# Shaping a helical minibinder against a Phytophthora syntaxin domain

The target, from a Phytophthora syntaxin N-terminal domain-containing protein: MEEHEDADVWDSFEKSVAYLKEVASLYQSAFGTRTETQRDCPPATSKKSVTKAHLDEAHNQAQQALELLASNLLNASMTIVNSIEKQESEADRLKQKVSGIRKTIRDRQTSLDQQAIRQFYASHTVAQ

The starting binder, a 64-residue miniprotein: MKKKKKSKEEKKAKKIIIIADRAEELLDEAKKLKKKPKNKSGRDKLKKISEELIKLIKKTLKKL

In silico complex, binder last:
């Protein structure tokens, strides 16, 4: 059982999701400000302009975050889903084997009961 | 009716936000599955969201 490896995979996935959320927040701030500037006169108190450098940084962060998320997602989903499917498949195979054994036992018992009935009548008939 | 679309950067931002929301949904489903690992409905949902998310990430990476 590799519980520690599974926990490390999920921790990495959680961190990559959090990282992507931060990058999304950078984009929301940048484009929210840009959208408001298009429709509203900006207040004079605080202005954040979208620059080429800001957009280039956001694109670099987004590419890095998406690549990390994809790698961690593949590791996490493959590890957990495959392990659970393997356990479920083995449990289903065992249940089918038990059902087959129960059927075999029932069929044998029926055959033995019929044989005993025939032997009873055969010995009873021959005594005559 | 002709609506002017925002820049390509704004379209990329919307896709990244969608991916982040789907990734957070996937994380929530995975947390439920850790509590009940034999939940078959949860595993099927995890697989579907994972496949969709990988496709979205690949498409978005090509456009970045």

The site is a long, mostly helical surface. The binder's helix 1 runs past target F31, Y27, L20, F13 and W10, while helix 2 returns along target I84, L73, L66 and Q63. Salt bridges join the binder to target E14, K21, E85 and E88.

All structures and effects described here come from computation, not from experiment. Each mutant carries one or more replacements in the binder and is compared with the running best, initially the starting sequence.

## The surface near target F13 and the charged contacts

Relative to the running best, L26K is predicted to bind about the same. Binder L26 rests against target F13 and L73, whereas lysine finds no stable partner. The loss of this hydrophobic packing has little apparent cost, suggesting that the position contributes little. Leucine stays.

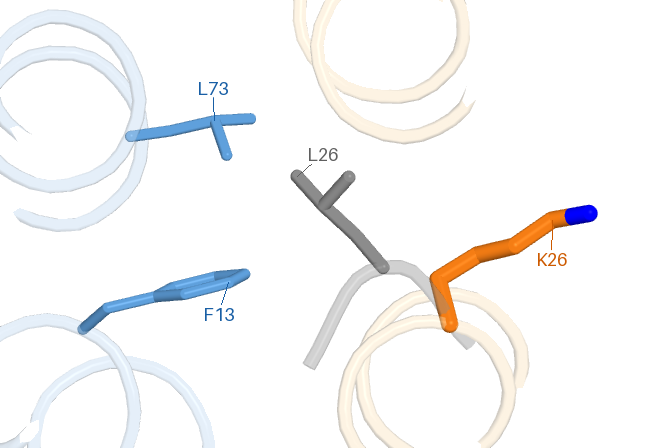
L26K beside target F13 and L73, with the old side chain gray, the new one orange and target residues blue. These views use one predicted model apiece and draw its polar contacts as dashes; the text counts only contacts that most of the models share.

The L27A mutant is computed to be much like the running best in binding. Leucine lies against target F13 and E14, while alanine touches target W10 instead. The new contact may offset the loss, or the large side chain may simply be dispensable. The replacement is not kept.

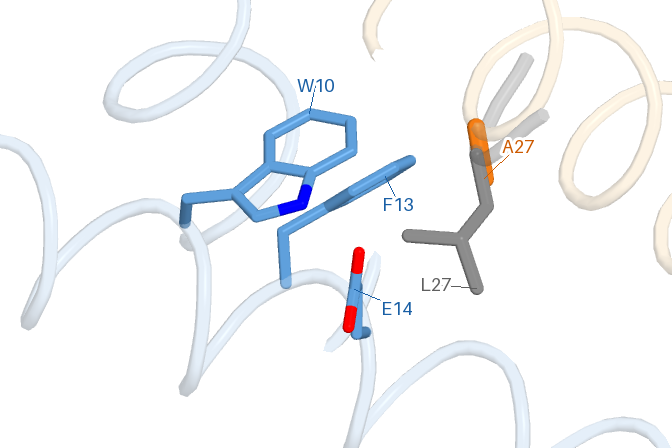
L27A with target W10, F13 and E14.

With E9L, K31L and K47L together, modelled engagement of the target wanes. In the running best, binder E9 touches target F31 and L55, binder K31 pairs with target E14, and binder K47 touches target V81 and pairs with target E85. Leucines cannot form those salt bridges, but the mutant has no reliable docked position, so the cause is unresolved. It is set aside.

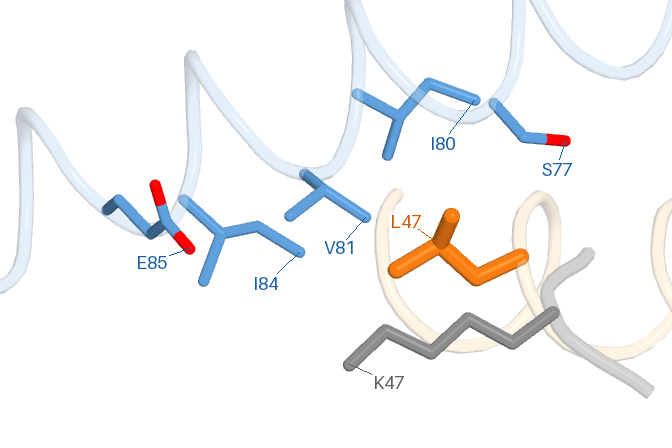
K47L near target S77, I80, V81, I84 and E85.

## The patches around target Y27, L73 and H59

In the A13L mutant, predicted recognition of the target improves. Alanine touches target Y27 and F31, while leucine reaches target A24, Y27 and Q28, probably filling space that a methyl group leaves empty. Nearby, binder E9 gains hydrogen bonds to target Y27 and H59, and binder K6 meets target F31. Although binder L26 loses target L73 and binder L33 loses target I84, this mutant becomes the running best.

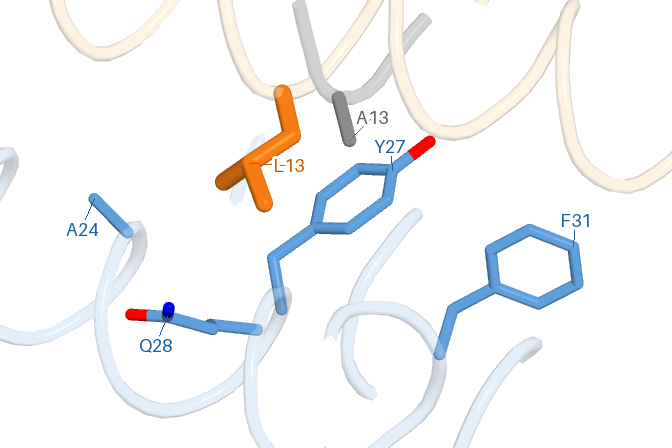
A13L among target A24, Y27, Q28 and F31.

The next replacement is S50M, and the binder's computed hold on the target tightens. Serine only grazes target L73, S77 and I80. Methionine settles against all of them and extends to target W10 and A76. Its long, flexible, nonpolar side chain seems well suited to a largely hydrophobic recess spanning the target's helices. S50M is carried forward.

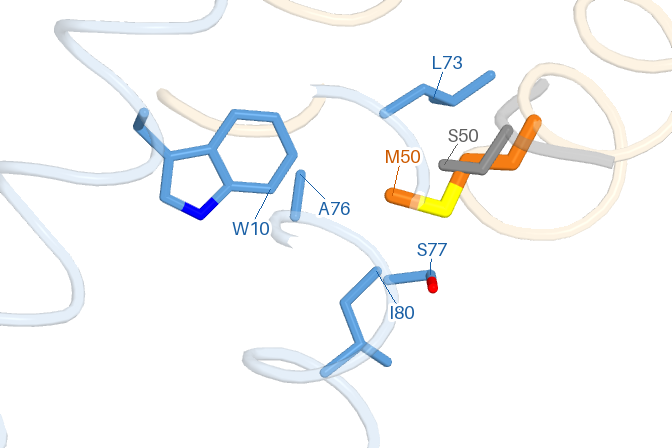
S50M among target W10, L73, A76, S77 and I80.

What K2D, A20I and L64I together do to predicted binding is improve it. Binder position 2 has no lasting contact before or after. At binder position 20, isoleucine keeps alanine's contact with target L20 and adds target K21, whose long aliphatic stem offers packing surface. At the C-terminus, isoleucine meets target H59, where leucine lay against target A62 and Q63. Either hydrophobic replacement could explain the gain, and all three pass into the running best.

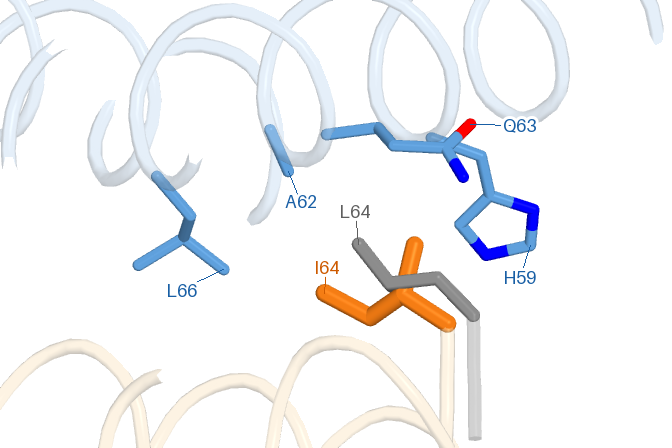
L64I near target H59, A62, Q63 and L66.

## Helix 1 along target F31 and K21

Relative to the running best, the combination of E9S, L13P and L33V is expected to bind far worse. Serine lacks the reach of binder E9, losing the hydrogen bonds to target Y27 and H59 and only brushing target F31. Proline retains just target Y27 from leucine's patch and may distort the helix, since it has no backbone amide hydrogen to donate. Binder position 33 loses a marginal touch on target I80. The first two replacements look more damaging, but their shares are unknown. None is kept.

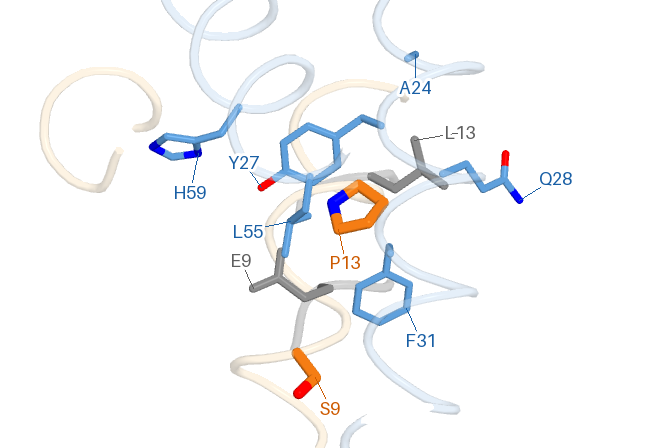
E9S and L13P with target A24, Y27, Q28, F31, L55 and H59.

The mutant carrying E9G, E24V and L53V is a far weaker binder in the prediction. Glycine removes the side chain that bonds to target Y27 and H59, valine cannot keep binder E24's salt bridge to target K21, and binder L53, which lies on target L73, is shortened. Glycine and valine also favor helices less than the residues they replace. With no dependable model of this complex, these remain possible explanations. The running best stands.

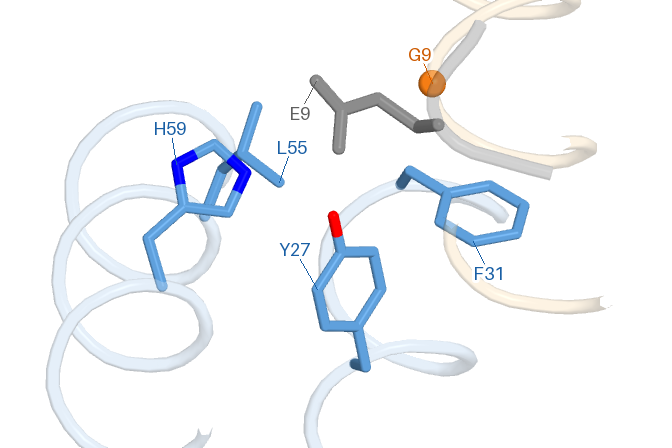
E9G, with the mutant laid onto the earlier design's pose, near target Y27, F31, L55 and H59.

With M1N, E10D and I20T, computed engagement of the target declines. Binder M1 and E10 both lean on target F31, but asparagine loses that contact and the shorter aspartate scarcely makes it. Threonine still meets target L20 and K21, though with less nonpolar surface than isoleucine. Thinner packing at either place could account for the result, and the mutant is dropped.

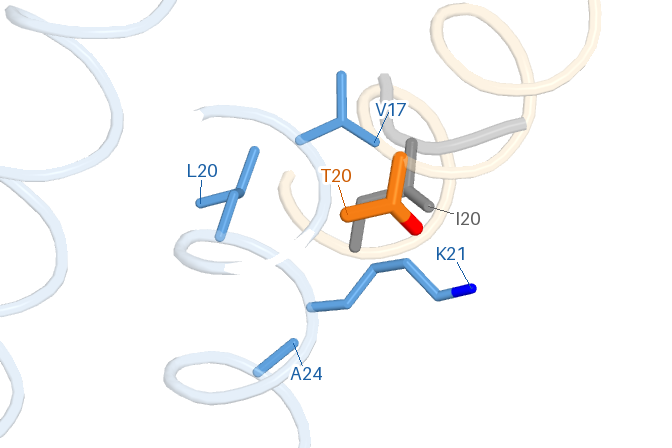
I20T beside target V17, L20, K21 and A24.

## Target W10, the Y27 patch and the binder's termini

In the A30V mutant, predicted recognition is about equal to that of the running best. Both side chains touch target W10. Elsewhere, binder M50 loses that tryptophan and binder I64 picks up target A62 and Q63, so the extra bulk may merely redistribute contacts. Alanine stays.

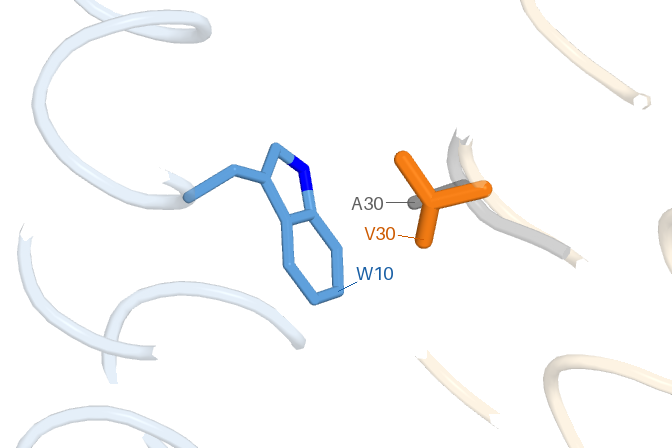
A30V against target W10.

With L13F, the binder's modelled hold is neither tighter nor looser. The new phenylalanine covers target A24, Y27 and Q28 as leucine does, but misses target F31. The patch apparently accepts either large hydrophobic residue, with no bonus for an aromatic ring. Leucine remains.

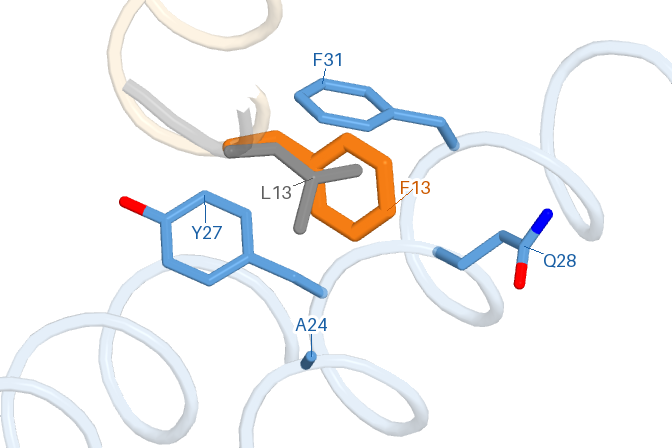
L13F among target A24, Y27, Q28 and F31.

What L13A does to predicted binding is reduce it sharply. Alanine keeps target Y27 but gives up target A24, Q28 and F31, and binder E9 loses its hydrogen bond to target Y27. This reversal isolates binder position 13 and agrees with the earlier A13L result: hydrophobic bulk here appears both to fill the patch and to support the neighboring polar contact. Leucine is retained.

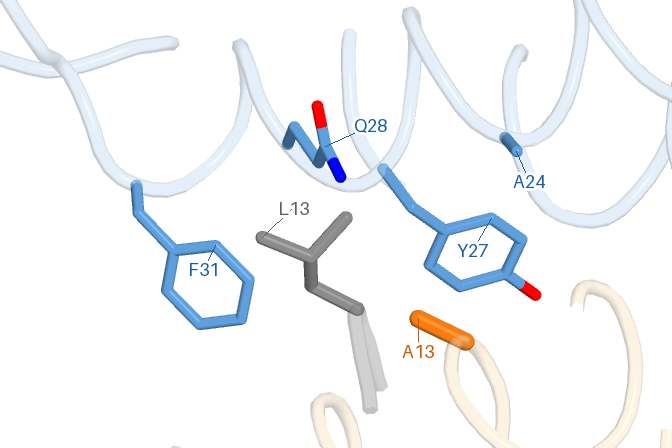
L13A with target A24, Y27, Q28 and F31.

Relative to the running best, M1F is expected to bind much the same. Methionine touches target F31, whereas phenylalanine makes no persistent contact. The N-terminal contact therefore seems expendable, which points toward E10D or I20T as the trouble in the earlier mutant containing M1N. Methionine stays.

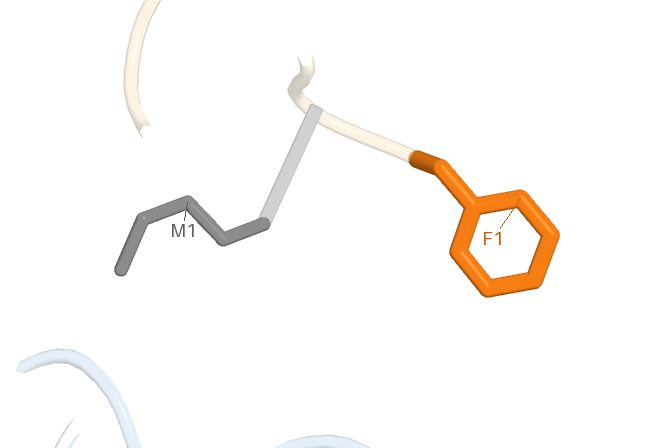
M1F, with the old binder laid onto the new pose and no target residue close enough to draw.

The I64S mutant is computed to be a weaker binder than the running best. Isoleucine rests on target H59, while serine has no steady partner. Binder I19 and I57 also lose target L66, suggesting that a hydrophobic last residue helps seat the neighboring stretches of both helices. Isoleucine is kept.

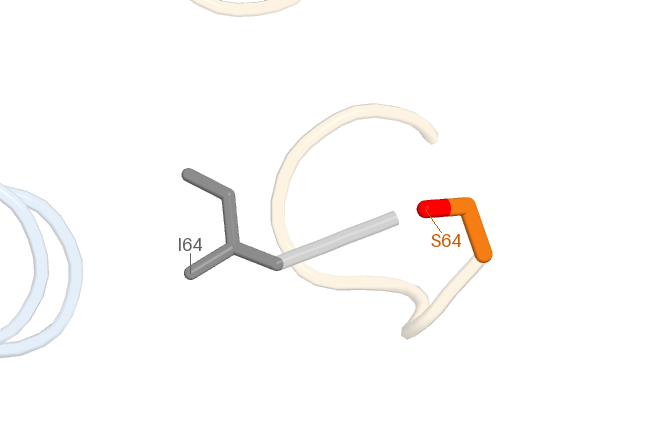
I64S, with the old binder laid onto the new pose and no target residue close enough to draw.

## The paired faces of the binder's helices

With A23E, P37A and L61P, predicted engagement of the target falls steeply. Binder A23 fits against target F13 and V17, a nonpolar setting ill suited to glutamate, which only skims target L20 and L73. Binder L61 lies across target Q63, L66 and E67, but proline just grazes L66 and may disrupt the end of helix 2. Binder position 37 loses a faint contact with target Q87. The whole binder docks differently, so the loss cannot be assigned to one replacement. The mutant is discarded.

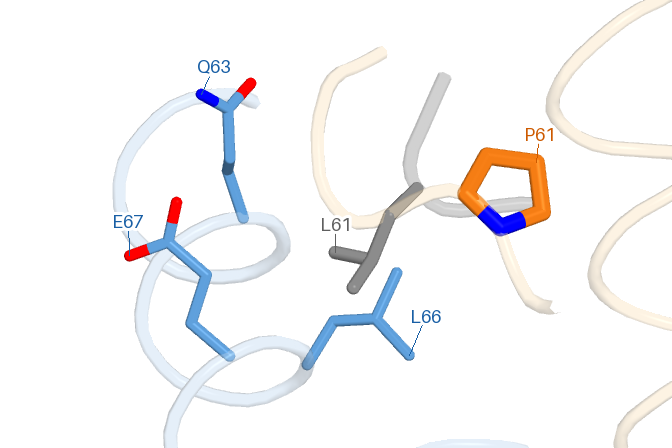
L61P near target Q63, L66 and E67.

In the mutant combining I17Y, L26V and K47L, modelled recognition improves. Binder I17 has no stable contact, whereas tyrosine lies on target A24 and hydrogen-bonds to target Q28. Valine preserves the contacts that binder L26 now makes with target W10 and F13. Binder K47 has by this stage no regular partner, and leucine there reaches target I80. Binder R43 also gains target I80 while losing a hydrogen bond to target Q87, and binder I54 gains target A70 and L74.

The tyrosine and the new leucine are plausible contributors, though neither is tested alone. K47L also appeared in an earlier, poorer mutant, so its companions and background matter. All three replacements enter the running best.

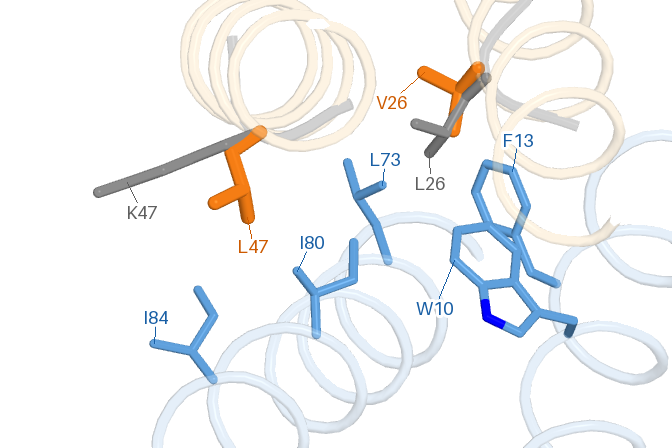
L26V and K47L with target W10, F13, L73, I80 and I84.

The replacements L13K, L27K and I64E leave the binder's computed hold much looser. Lysine at binder position 13 keeps only target Y27, and binder E9 loses its hydrogen bond to that residue. Lysine at binder position 27 still touches target E14, but leaves target F13 and approaches the like charge of target K21. Glutamate at the C-terminus makes only glancing contact with target H59 and Q63. The earlier single replacements suggest that lost packing at binder positions 13 and 64 explains much of this, perhaps aggravated by repulsion. The running best is unchanged.

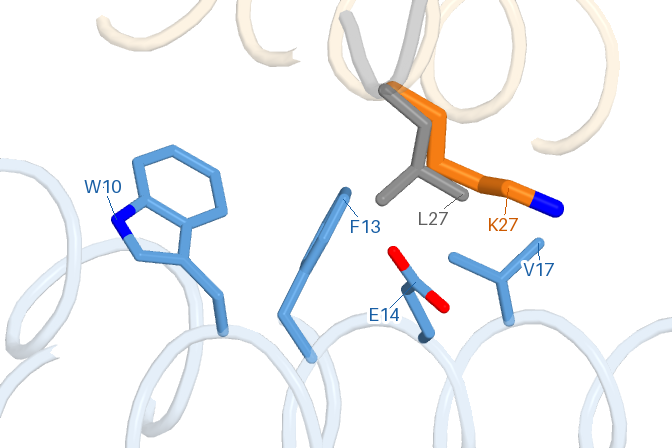
L27K beside target W10, F13, E14 and V17.

## The complete interface

The best design overall carries K2D, A13L, I17Y, A20I, L26V, K47L, S50M and L64I. It is predicted to bind far better than the starting binder, with a confidently modelled interface.

Its sequence: MDKKKKSKEEKKLKKIYIIIDRAEEVLDEAKKLKKKPKNKSGRDKLLKIMEELIKLIKKTLKKI

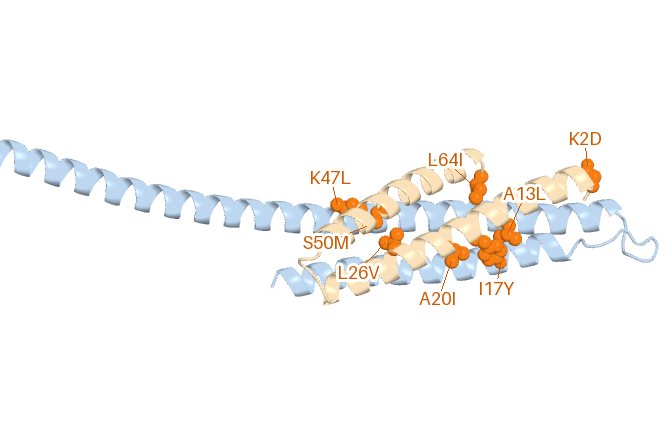
The final complex, with the target pale blue, the binder pale orange and side chains that differ from the start as orange spheres.

The predictions favor a large hydrophobic residue, leucine or phenylalanine, at binder position 13 against target A24, Y27 and Q28. They also favor methionine at binder position 50 between target W10, L73 and I80, and a hydrophobic residue at binder position 64 near target H59. Single replacements support each of these.

Evidence from combined replacements, which is less certain, favors binder I20 against target L20 and K21, binder Y17 bonding to target Q28, and binder L47 on target I80. It also supports retaining binder E9 for target Y27 and H59, E24 for target K21, the small A23 for target V17, and L61 for target L66. Binder positions 1, 26, 27 and 30 tolerate the single replacements tried.

The predictions disfavor small or polar side chains at binder positions 13 and 64. More tentatively, they warn against proline or glycine in the contacting helices, charge against nonpolar patches, and positive charge close to target K21.